# Nanobody swaps against bacterial Hsp90

The target is the bacterial molecular chaperone Hsp90, possibly a single domain of it: MDTKLLVEKTRELMASQTCCAEAKEAAQRFLDAVGTAAEKEETEKYLAELEEDIVTVDGLISFARSDAGKAHFGEETAAGIAAHGEEIKAAGAKYCDCPACAIVAEILGK

The starting nanobody, numbered sequentially rather than by an antibody scheme: QVQLVESGGGLVQAGGSLRLSCAASGSTSNIIYYGWYRQAPGKQRELVAAILGVHPAIYADSVKGRFTLSRDNAKNTVYLQMNSLKPEDTAVYYCNVFDGEDYWGQGTQVTVSS

Computed backbone of the complex, before any changes:
């Protein structure tokens, strides 16, 4: 992905309500570094953060079925999330389909 | 296997602050979830704060505005900044991590005196 497109997608990610503060901070550091000597280093740190943060569909399903996932979402909501994850997995998805995860997957070339 | 080390607990006066840390080590590349739970004597364990992947942190209503969860992926560590502590925050605080399986720390005691 070229730098201009990456900047555009990064601004979309930062505008997402489903994006955590840590990813937004890494994104902002990347944006600030574009056109400077720090660009390469901050780009690498930013992409590494996103790789750590993206949620696979398999990860989402297994979490939603775990004790932690049931406590986090509540049992009924967790069951719905697991069913949704199975549905999109059957349709070919590899990653969670929330707005933030979708943008992250695009940035990472997934 | 993931090993968890909790730290930062202790005794503090009401209105004070503590910062808890949970450092994960071992096979940490697949961790997607960090959570803090607490259990007071004679009570059920309850969720305090958690973060799943890229999603924003969530908080129990009783701690919103007072507690802040932050994550440092480079160190595989999650922090819980606890401000404006109250006696009802007294509990053993547990770190929970999920990588396809649940991992729990041994707990760190937080005691808030009036």
């Amino acid at each position: 992905m070229d730098t201009k497109l990456l900047v555009e997608k990064t601004r979309e990610l930062m505008a997402s309500q489903t994006c955590c503060a840590e990813a937004k901070e890494a994104a902002q550091r990347f944006l600030d570094a574009v056109g400077t000597a720090a660009e390469k280093e901050e780009t690498e740190k930013y992409l590494a953060e996103l790789e750590e943060d993206i949620v696979t569909v398999d990860g989402l399903i297994s979490f939603a079925r775990s004790d932690a996932g049931k406590a986090h979402f509540g049992e009924e909501t967790a069951a719905g999330i697991a069913a949704h994850g199975e549905e999109i997995k059957a349709a070919g998805a590899k990653y969670c389909d929330c707005p933030a995860c979708a943008i992250v997957a695009e940035i990472l070339g997934k | 296997q993931v090993q968890l080390v909790e730290s930062g607990g202790g005794l503090v006066q009401a209105g004070g602050s503590l910062r808890l840390s949970c450092a994960a080590s071992g096979s940490t590349s697949n961790i997607i979830y960090y959570g803090w739970y607490r259990q007071a004597p004679g009570k059920q364990r309850e969720l305090v704060a958690a973060i799943l992947g890229v999603h924003p942190a969530i908080y129990a209503d009783s701690v919103k505005g007072r507690f802040t969860l932050s994550r440092d992926n480079a160190k595989n560590t999650v922090y819980l900044q606890m401000n404006s502590l109250k006696p009802e925050d007294t509990a053993v605080y547990y770190c929970n991590v999920f990588d396809g399986e649940d991992y729990w720390g041994q707990g760190t005691q937080v005691t808030v005196s009036s």

All structures and binding effects here come from computation, not measurement.

## Histidine 55 to phenylalanine, proline 56 to phenylalanine

Q: Do histidine 55 to phenylalanine and proline 56 to phenylalanine together compromise predicted binding?

A: Yes, severely. In the binder's CDR2 loop, His55 rests on target Cys98, and Pro56 on target Thr18 and Cys19. The variant has no reliable pose. Two phenyl rings may crowd these target loops, though neither can be blamed alone.

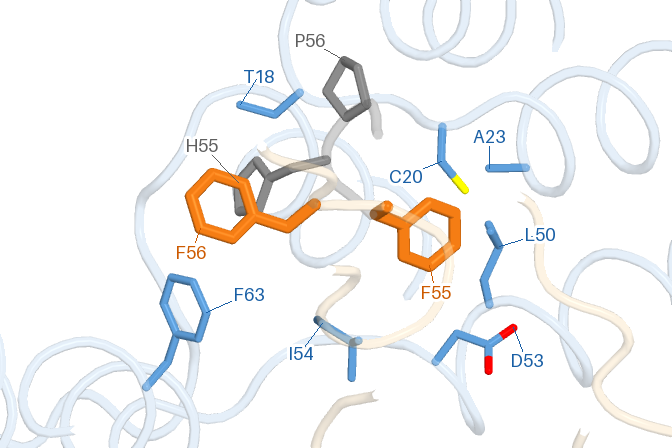
Phenylalanine swaps at binder 55 and 56 near target Thr18 and Cys20, with old side chains gray, new ones orange and target residues blue. In every panel, a dashed line is a polar contact in that particular model; the discussion ignores those that don't recur across predictions.

## Glycine 53 to arginine

Q: Is glycine 53 to arginine expected to bind more tightly or more loosely than the parent sequence?

A: Far more loosely. Gly53 in CDR2 only grazes target Cys20, Asp53 and Val55, and arginine leaves no convincing complex. Despite the nearby negative charge, the loop probably needs glycine's small size or flexibility.

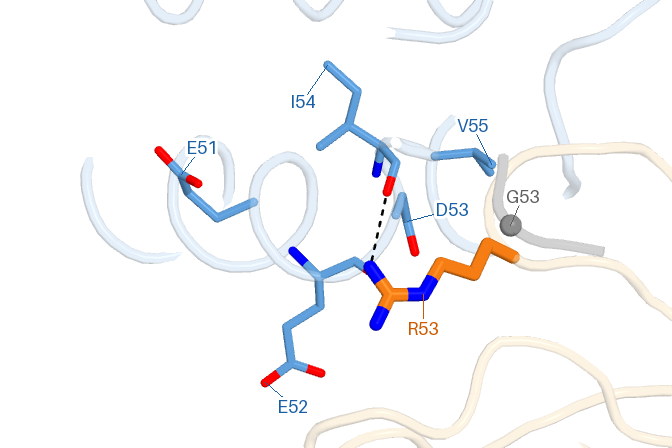
Glycine 53 to arginine beside target Glu52, Asp53 and Val55.

## Asparagine 96 to phenylalanine, phenylalanine 98 to leucine

Q: Is asparagine 96 to phenylalanine with phenylalanine 98 to leucine predicted to strengthen or weaken binding?

A: To weaken it greatly. In CDR3, Asn96 brushes target Ala68, while Phe98 lies against target Ser62, Phe63 and Ser66. The variant cannot be placed with confidence. Losing one ring, adding the other, or both could be responsible.

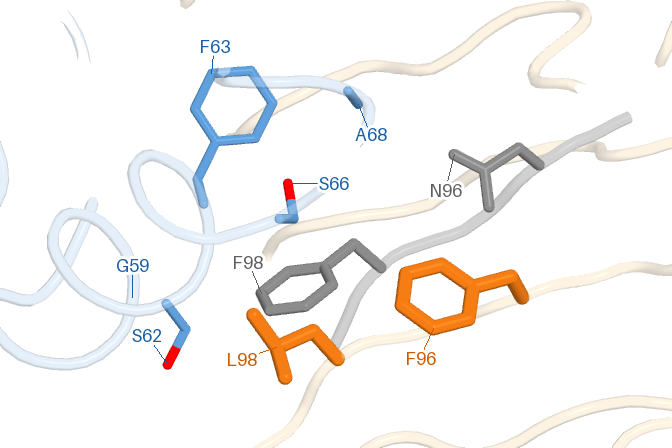
Asparagine 96 to phenylalanine and phenylalanine 98 to leucine near target Phe63, Ser66 and Ala68.

## Alanine 50 to tyrosine

Q: Does alanine 50 to tyrosine harm modelled binding?

A: Yes, badly. Ala50 in CDR2 is just within reach of target His72, and tyrosine gives no dependable pose. Light contact need not mean there is room for a ring.

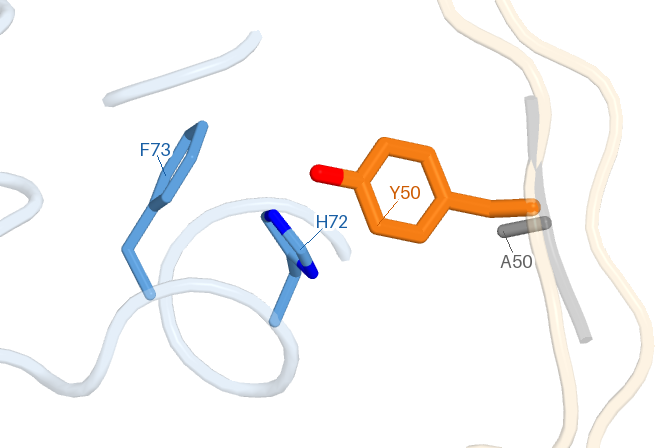
Alanine 50 to tyrosine near target His72 and Phe73.

## Proline 56 to alanine

Q: Does proline 56 to alanine make the predicted hold tighter or looser?

A: Tighter, so this becomes the parent sequence. Ala56 gives up proline's contact with target Cys19 but still touches Thr18 and adds a backbone-to-backbone hydrogen bond with it. Unlike proline, alanine has a backbone NH to donate, which may explain the gain. Binder Ile51 also meets target Cys20, and binder Arg71 gains a salt bridge to target Glu49.

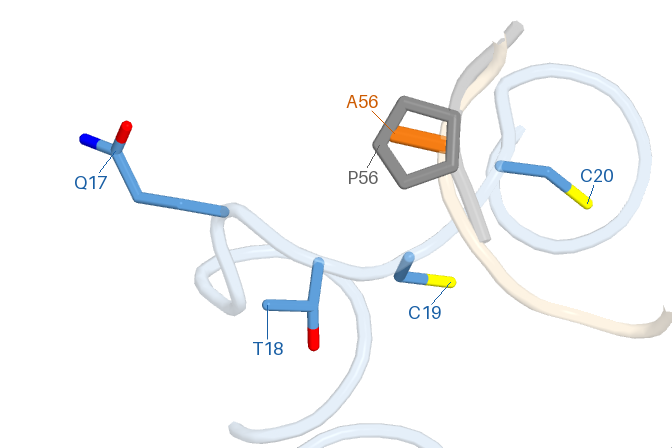
Proline 56 to alanine beside target Thr18 and Cys19.

## Tyrosine 33 to tryptophan

Q: Should tyrosine 33 to tryptophan strengthen or weaken computed binding?

A: It weakens it sharply. Tyr33 in CDR1 nestles against target Phe63, Ala68 and His72, and no credible pose emerges with tryptophan. The larger ring may be awkward to seat in this parent.

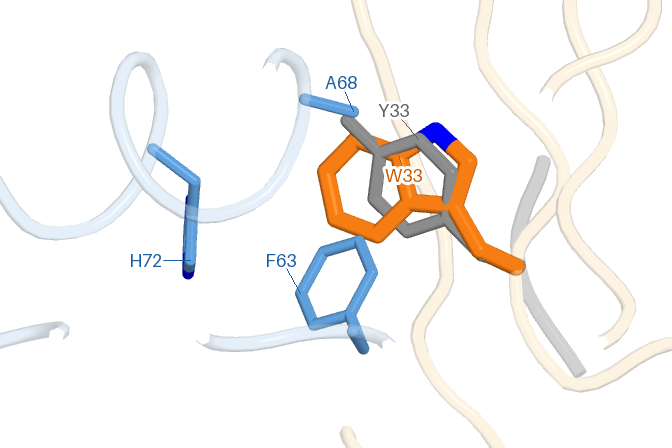
Tyrosine 33 to tryptophan among target Phe63, Ala68 and His72.

## Leucine 52 to asparagine

Q: Does leucine 52 to asparagine compromise predicted binding?

A: Yes, heavily. Both residues touch target Phe63 from CDR2, but a polar amide is probably a poorer partner for that ring. The interface also shifts: despite a few new contacts, binder Tyr33 loses target Ala68 and His72, and framework Tyr37 loses target Ala71.

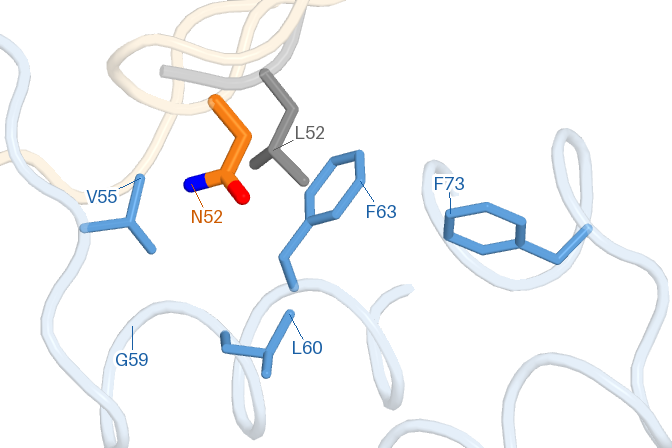
Leucine 52 to asparagine near target Phe63 and Phe73.

## Valine 54 to alanine, alanine 56 to proline

Q: With valine 54 to alanine and alanine 56 to proline, is modelled binding tighter or looser?

A: Much looser. Binder Val54 touches target Asp53, Ala100 and Cys101, and its backbone hydrogen-bonds with target Cys20 and Asp53. The variant has no trustworthy pose. Proline is compatible with a pose in the starting design, so trimming valine is a suspect, though it is not tested alone.

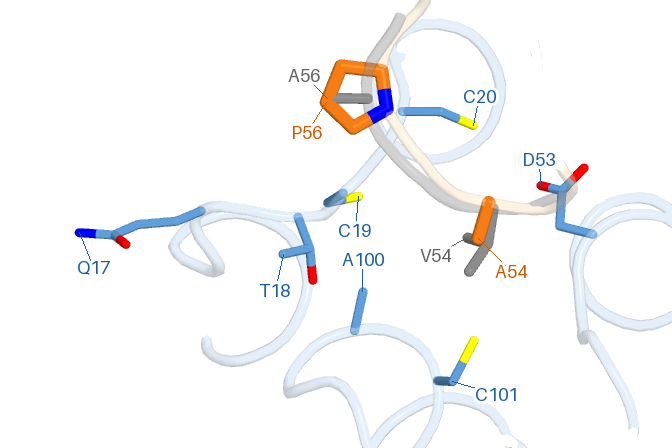
Valine 54 to alanine and alanine 56 to proline near target Thr18, Cys20 and Ala100.

## Alanine 56 to isoleucine

Q: Is alanine 56 to isoleucine predicted to strengthen or weaken binding?

A: To weaken it greatly, leaving no reliable complex. Isoleucine could in principle keep alanine's backbone bond to target Thr18, so its branched bulk is the likelier problem.

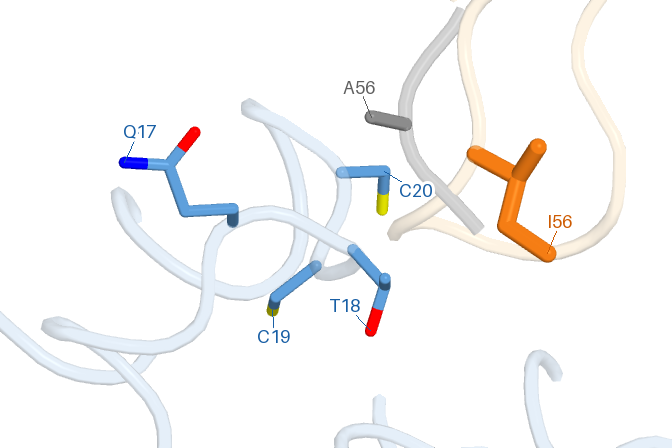
Alanine 56 to isoleucine, overlaid on the parent's pose, near target Thr18 and Cys19.

## Glycine 53 to asparagine

Q: Does glycine 53 to asparagine hurt computed binding?

A: Yes, by a wide margin. Asn53 hydrogen-bonds to the backbone of target Glu52 and Asp53 and presses on Asp53 and Val55, and binder Arg71 gains a salt bridge to target Glu22. But binder Ile51, Val54 and Ala56 lose packing with target Cys20, Cys101 and Thr18, respectively. A side chain here seems to push CDR2 out of its seat.

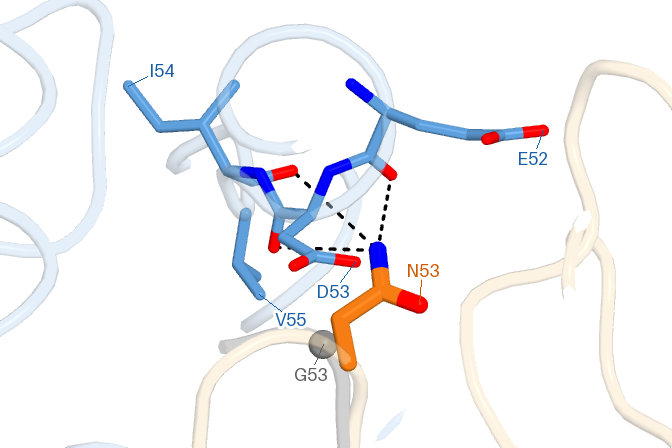
Glycine 53 to asparagine beside target Glu52, Asp53 and Val55.

## Valine 54 to isoleucine, isoleucine 58 to arginine

Q: Are valine 54 to isoleucine and isoleucine 58 to arginine together expected to tighten or loosen binding?

A: To tighten it, and both enter the parent sequence. Binder Ile54 keeps valine's contacts and also reaches target Cys19 and Val104, plausibly filling a hydrophobic pocket better. Arg58, also in CDR2, retains isoleucine's contact with target His72 and adds a hydrogen bond to its backbone. Either swap, or both, may supply the gain.

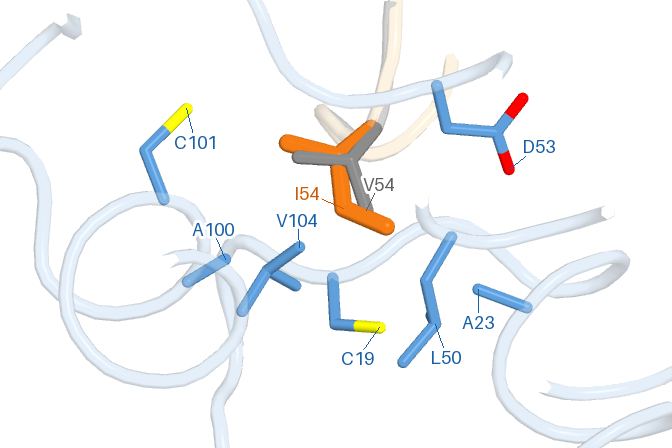
Valine 54 to isoleucine among target Cys19, Ala100, Cys101 and Val104.

## Tyrosine 33 to tryptophan, with Ile54 and Arg58

Q: In this parent sequence, does tyrosine 33 to tryptophan strengthen or weaken predicted binding?

A: It weakens it sharply. Tyr33 now hydrogen-bonds to target His72 as well as touching it, Phe63 and Ala68. Tryptophan again yields no convincing pose, so the CDR2 swaps do not rescue it.

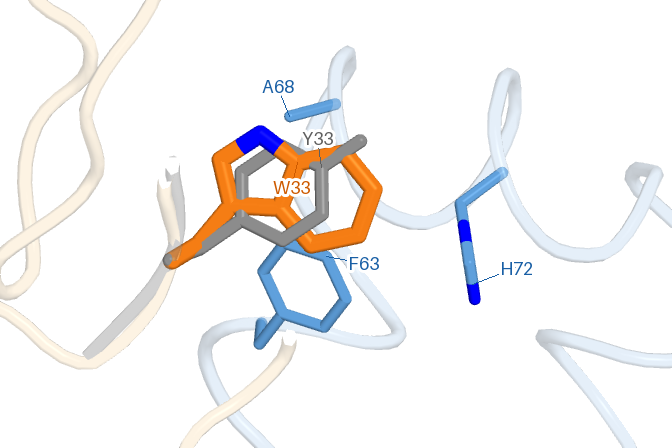
Tyrosine 33 to tryptophan beside target Phe63, Ala68 and His72.

## Tyrosine 33 to histidine

Q: Does tyrosine 33 to histidine compromise modelled binding?

A: Yes, severely. His33 keeps only target Phe63, losing Ala68 and His72. Other binder residues pick up those two, but binder Ile51 leaves target Cys20 and binder Asn73 loses its hydrogen bond to target Asp53. The smaller, more polar ring apparently cannot span the patch.

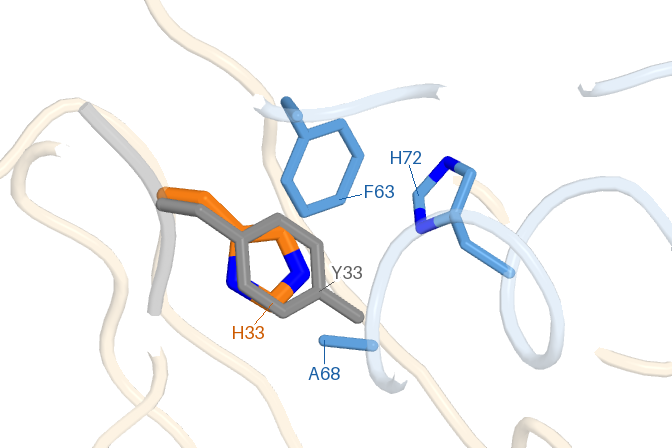
Tyrosine 33 to histidine near target Phe63, Ala68 and His72.

## Asparagine 96 to arginine

Q: Is asparagine 96 to arginine expected to bind more tightly or more loosely than the parent sequence?

A: More tightly, and it is carried forward. Arg96 settles against target Ala68, which asparagine only skims. Binder Leu52 gains target Phe73, although binder Tyr33 loses its hydrogen bond to target His72. Arginine's reach may help, and its charge may suit nearby target Asp67, though no salt bridge appears.

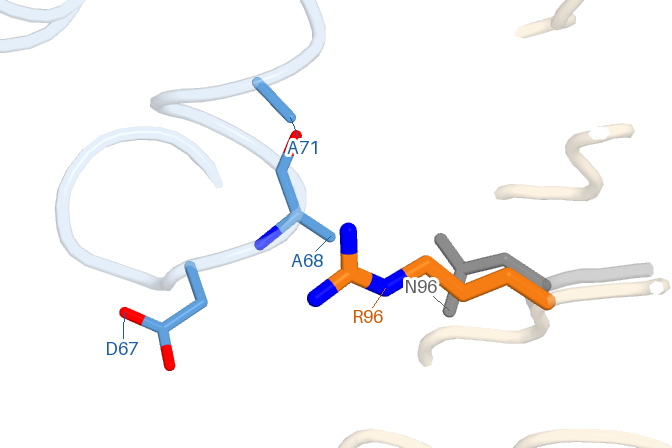
Asparagine 96 to arginine near target Asp67, Ala68 and Ala71.

## Tyrosine 33 to tryptophan, isoleucine 54 to valine

Q: Is tyrosine 33 to tryptophan with isoleucine 54 to valine predicted to strengthen or weaken binding?

A: To weaken it. Trp33 does fit here, keeping tyrosine's three partners and hydrogen-bonding to target His72, so its earlier trouble is not simply size. Binder Val54 loses target Cys19 and Val104, and binder Leu47 replaces Tyr37 on target Ala71. The emptier pocket may contribute, but the swaps' effects cannot be separated.

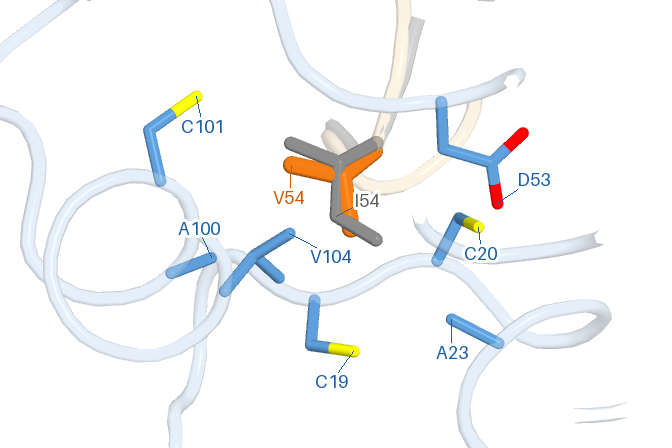
Isoleucine 54 to valine among target Cys19, Ala100, Cys101 and Val104.

## Alanine 56 to phenylalanine, aspartate 102 to tryptophan

Q: Do alanine 56 to phenylalanine and aspartate 102 to tryptophan together harm computed binding?

A: Yes, badly, with no dependable pose. Asp102 in CDR3 sits near the like-charged target Asp67, so removing its charge could help in principle. Phenylalanine in place of Ala56, beside target Thr18, fits the pattern of poorly tolerated bulk there, but tryptophan's own effect is unknown.

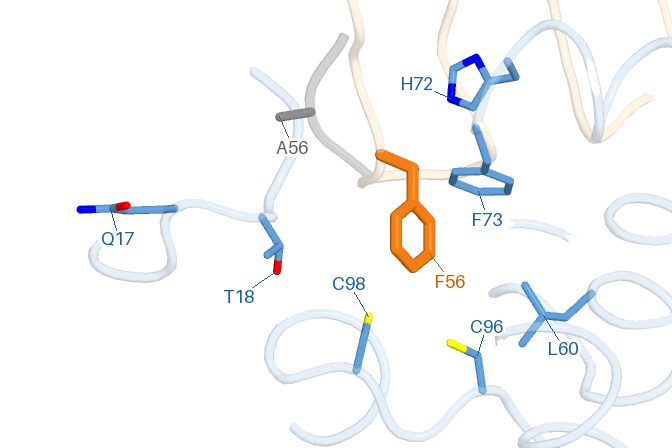
Alanine 56 to phenylalanine, overlaid on the parent's pose, near target Gln17, Thr18 and Cys98.

## Phenylalanine 98 to isoleucine

Q: Does phenylalanine 98 to isoleucine make the predicted hold tighter or looser?

A: Looser. Ile98 keeps target Phe63 but loses Ser62 and Ser66. Binder Ile32, Tyr33 and Tyr37 also slip from target Gly59, His72 and Ala71, respectively. The flat ring seems to cover this helix better than a branched chain.

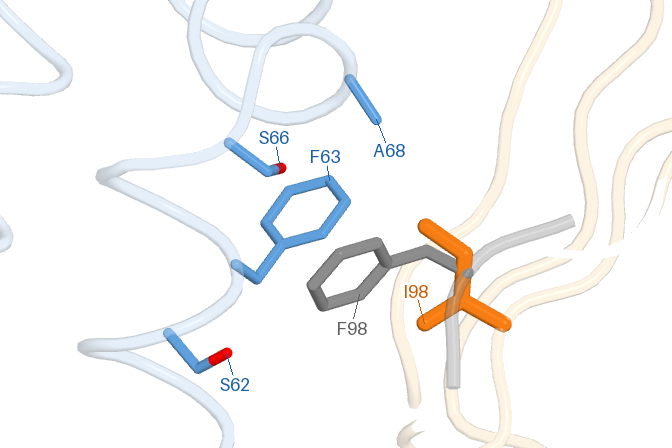
Phenylalanine 98 to isoleucine beside target Ser62, Phe63 and Ser66.

## Tyrosine 33 to valine, alanine 50 to phenylalanine

Q: Should tyrosine 33 to valine with alanine 50 to phenylalanine strengthen or weaken modelled binding?

A: They weaken it greatly, leaving no credible complex. Valine is probably too short to span target Phe63, Ala68 and His72 as tyrosine does, and phenylalanine puts a ring where Ala50 only just reaches target His72. Either could be responsible.

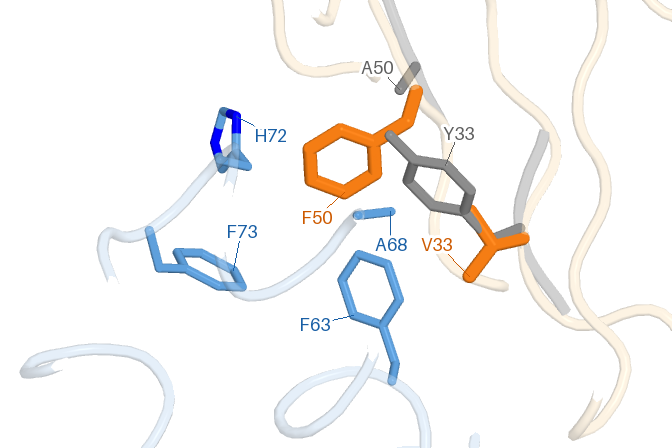
Tyrosine 33 to valine and alanine 50 to phenylalanine near target Phe63, His72 and Phe73.

## What the predictions favor

The best design carries valine 54 to isoleucine, proline 56 to alanine, isoleucine 58 to arginine and asparagine 96 to arginine. It is predicted to bind far better than the start, with a confidently modelled interface.

Its sequence is: QVQLVESGGGLVQAGGSLRLSCAASGSTSNIIYYGWYRQAPGKQRELVAAILGIHAARYADSVKGRFTLSRDNAKNTVYLQMNSLKPEDTAVYYCRVFDGEDYWGQGTQVTVSS

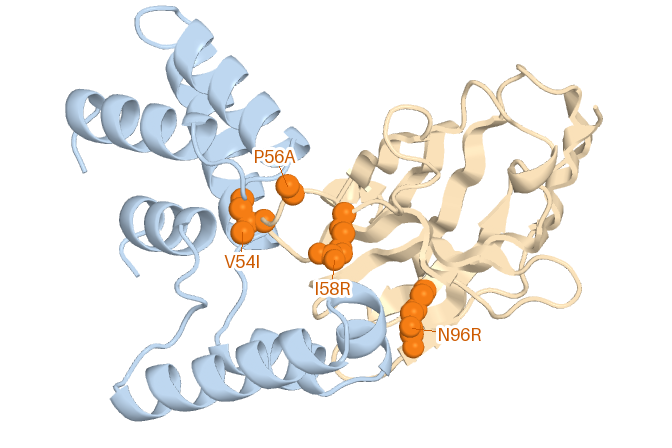
The final complex, with the target pale blue, the binder pale orange and side chains that differ from the start as orange spheres.

The predictions favor a CDR2 that lies close against the target, with backbone hydrogen bonds to target Thr18, Cys20 and Asp53. That means glycine at binder 53, alanine at 56, and a branched hydrophobic residue at 54, where isoleucine reaches target Cys19, Ala100, Cys101 and Val104.

Around target Phe63 and His72, they favor tyrosine at binder 33, leucine at 52 and phenylalanine at 98. Arginine suits binder 96, against target Ala68, and arginine at 58 bonds to the backbone of target His72, though it is never tested alone. Framework Arg71 and Asn73, also never varied, supply charged and polar partners for target Glu49 and Asp53.

They disfavor side chains at binder 53, bulk at 50 or 56, asparagine at 52, and the tested replacements for the rings at 33 and 98. A new hydrogen bond appears to be worth little if it costs the packing around it.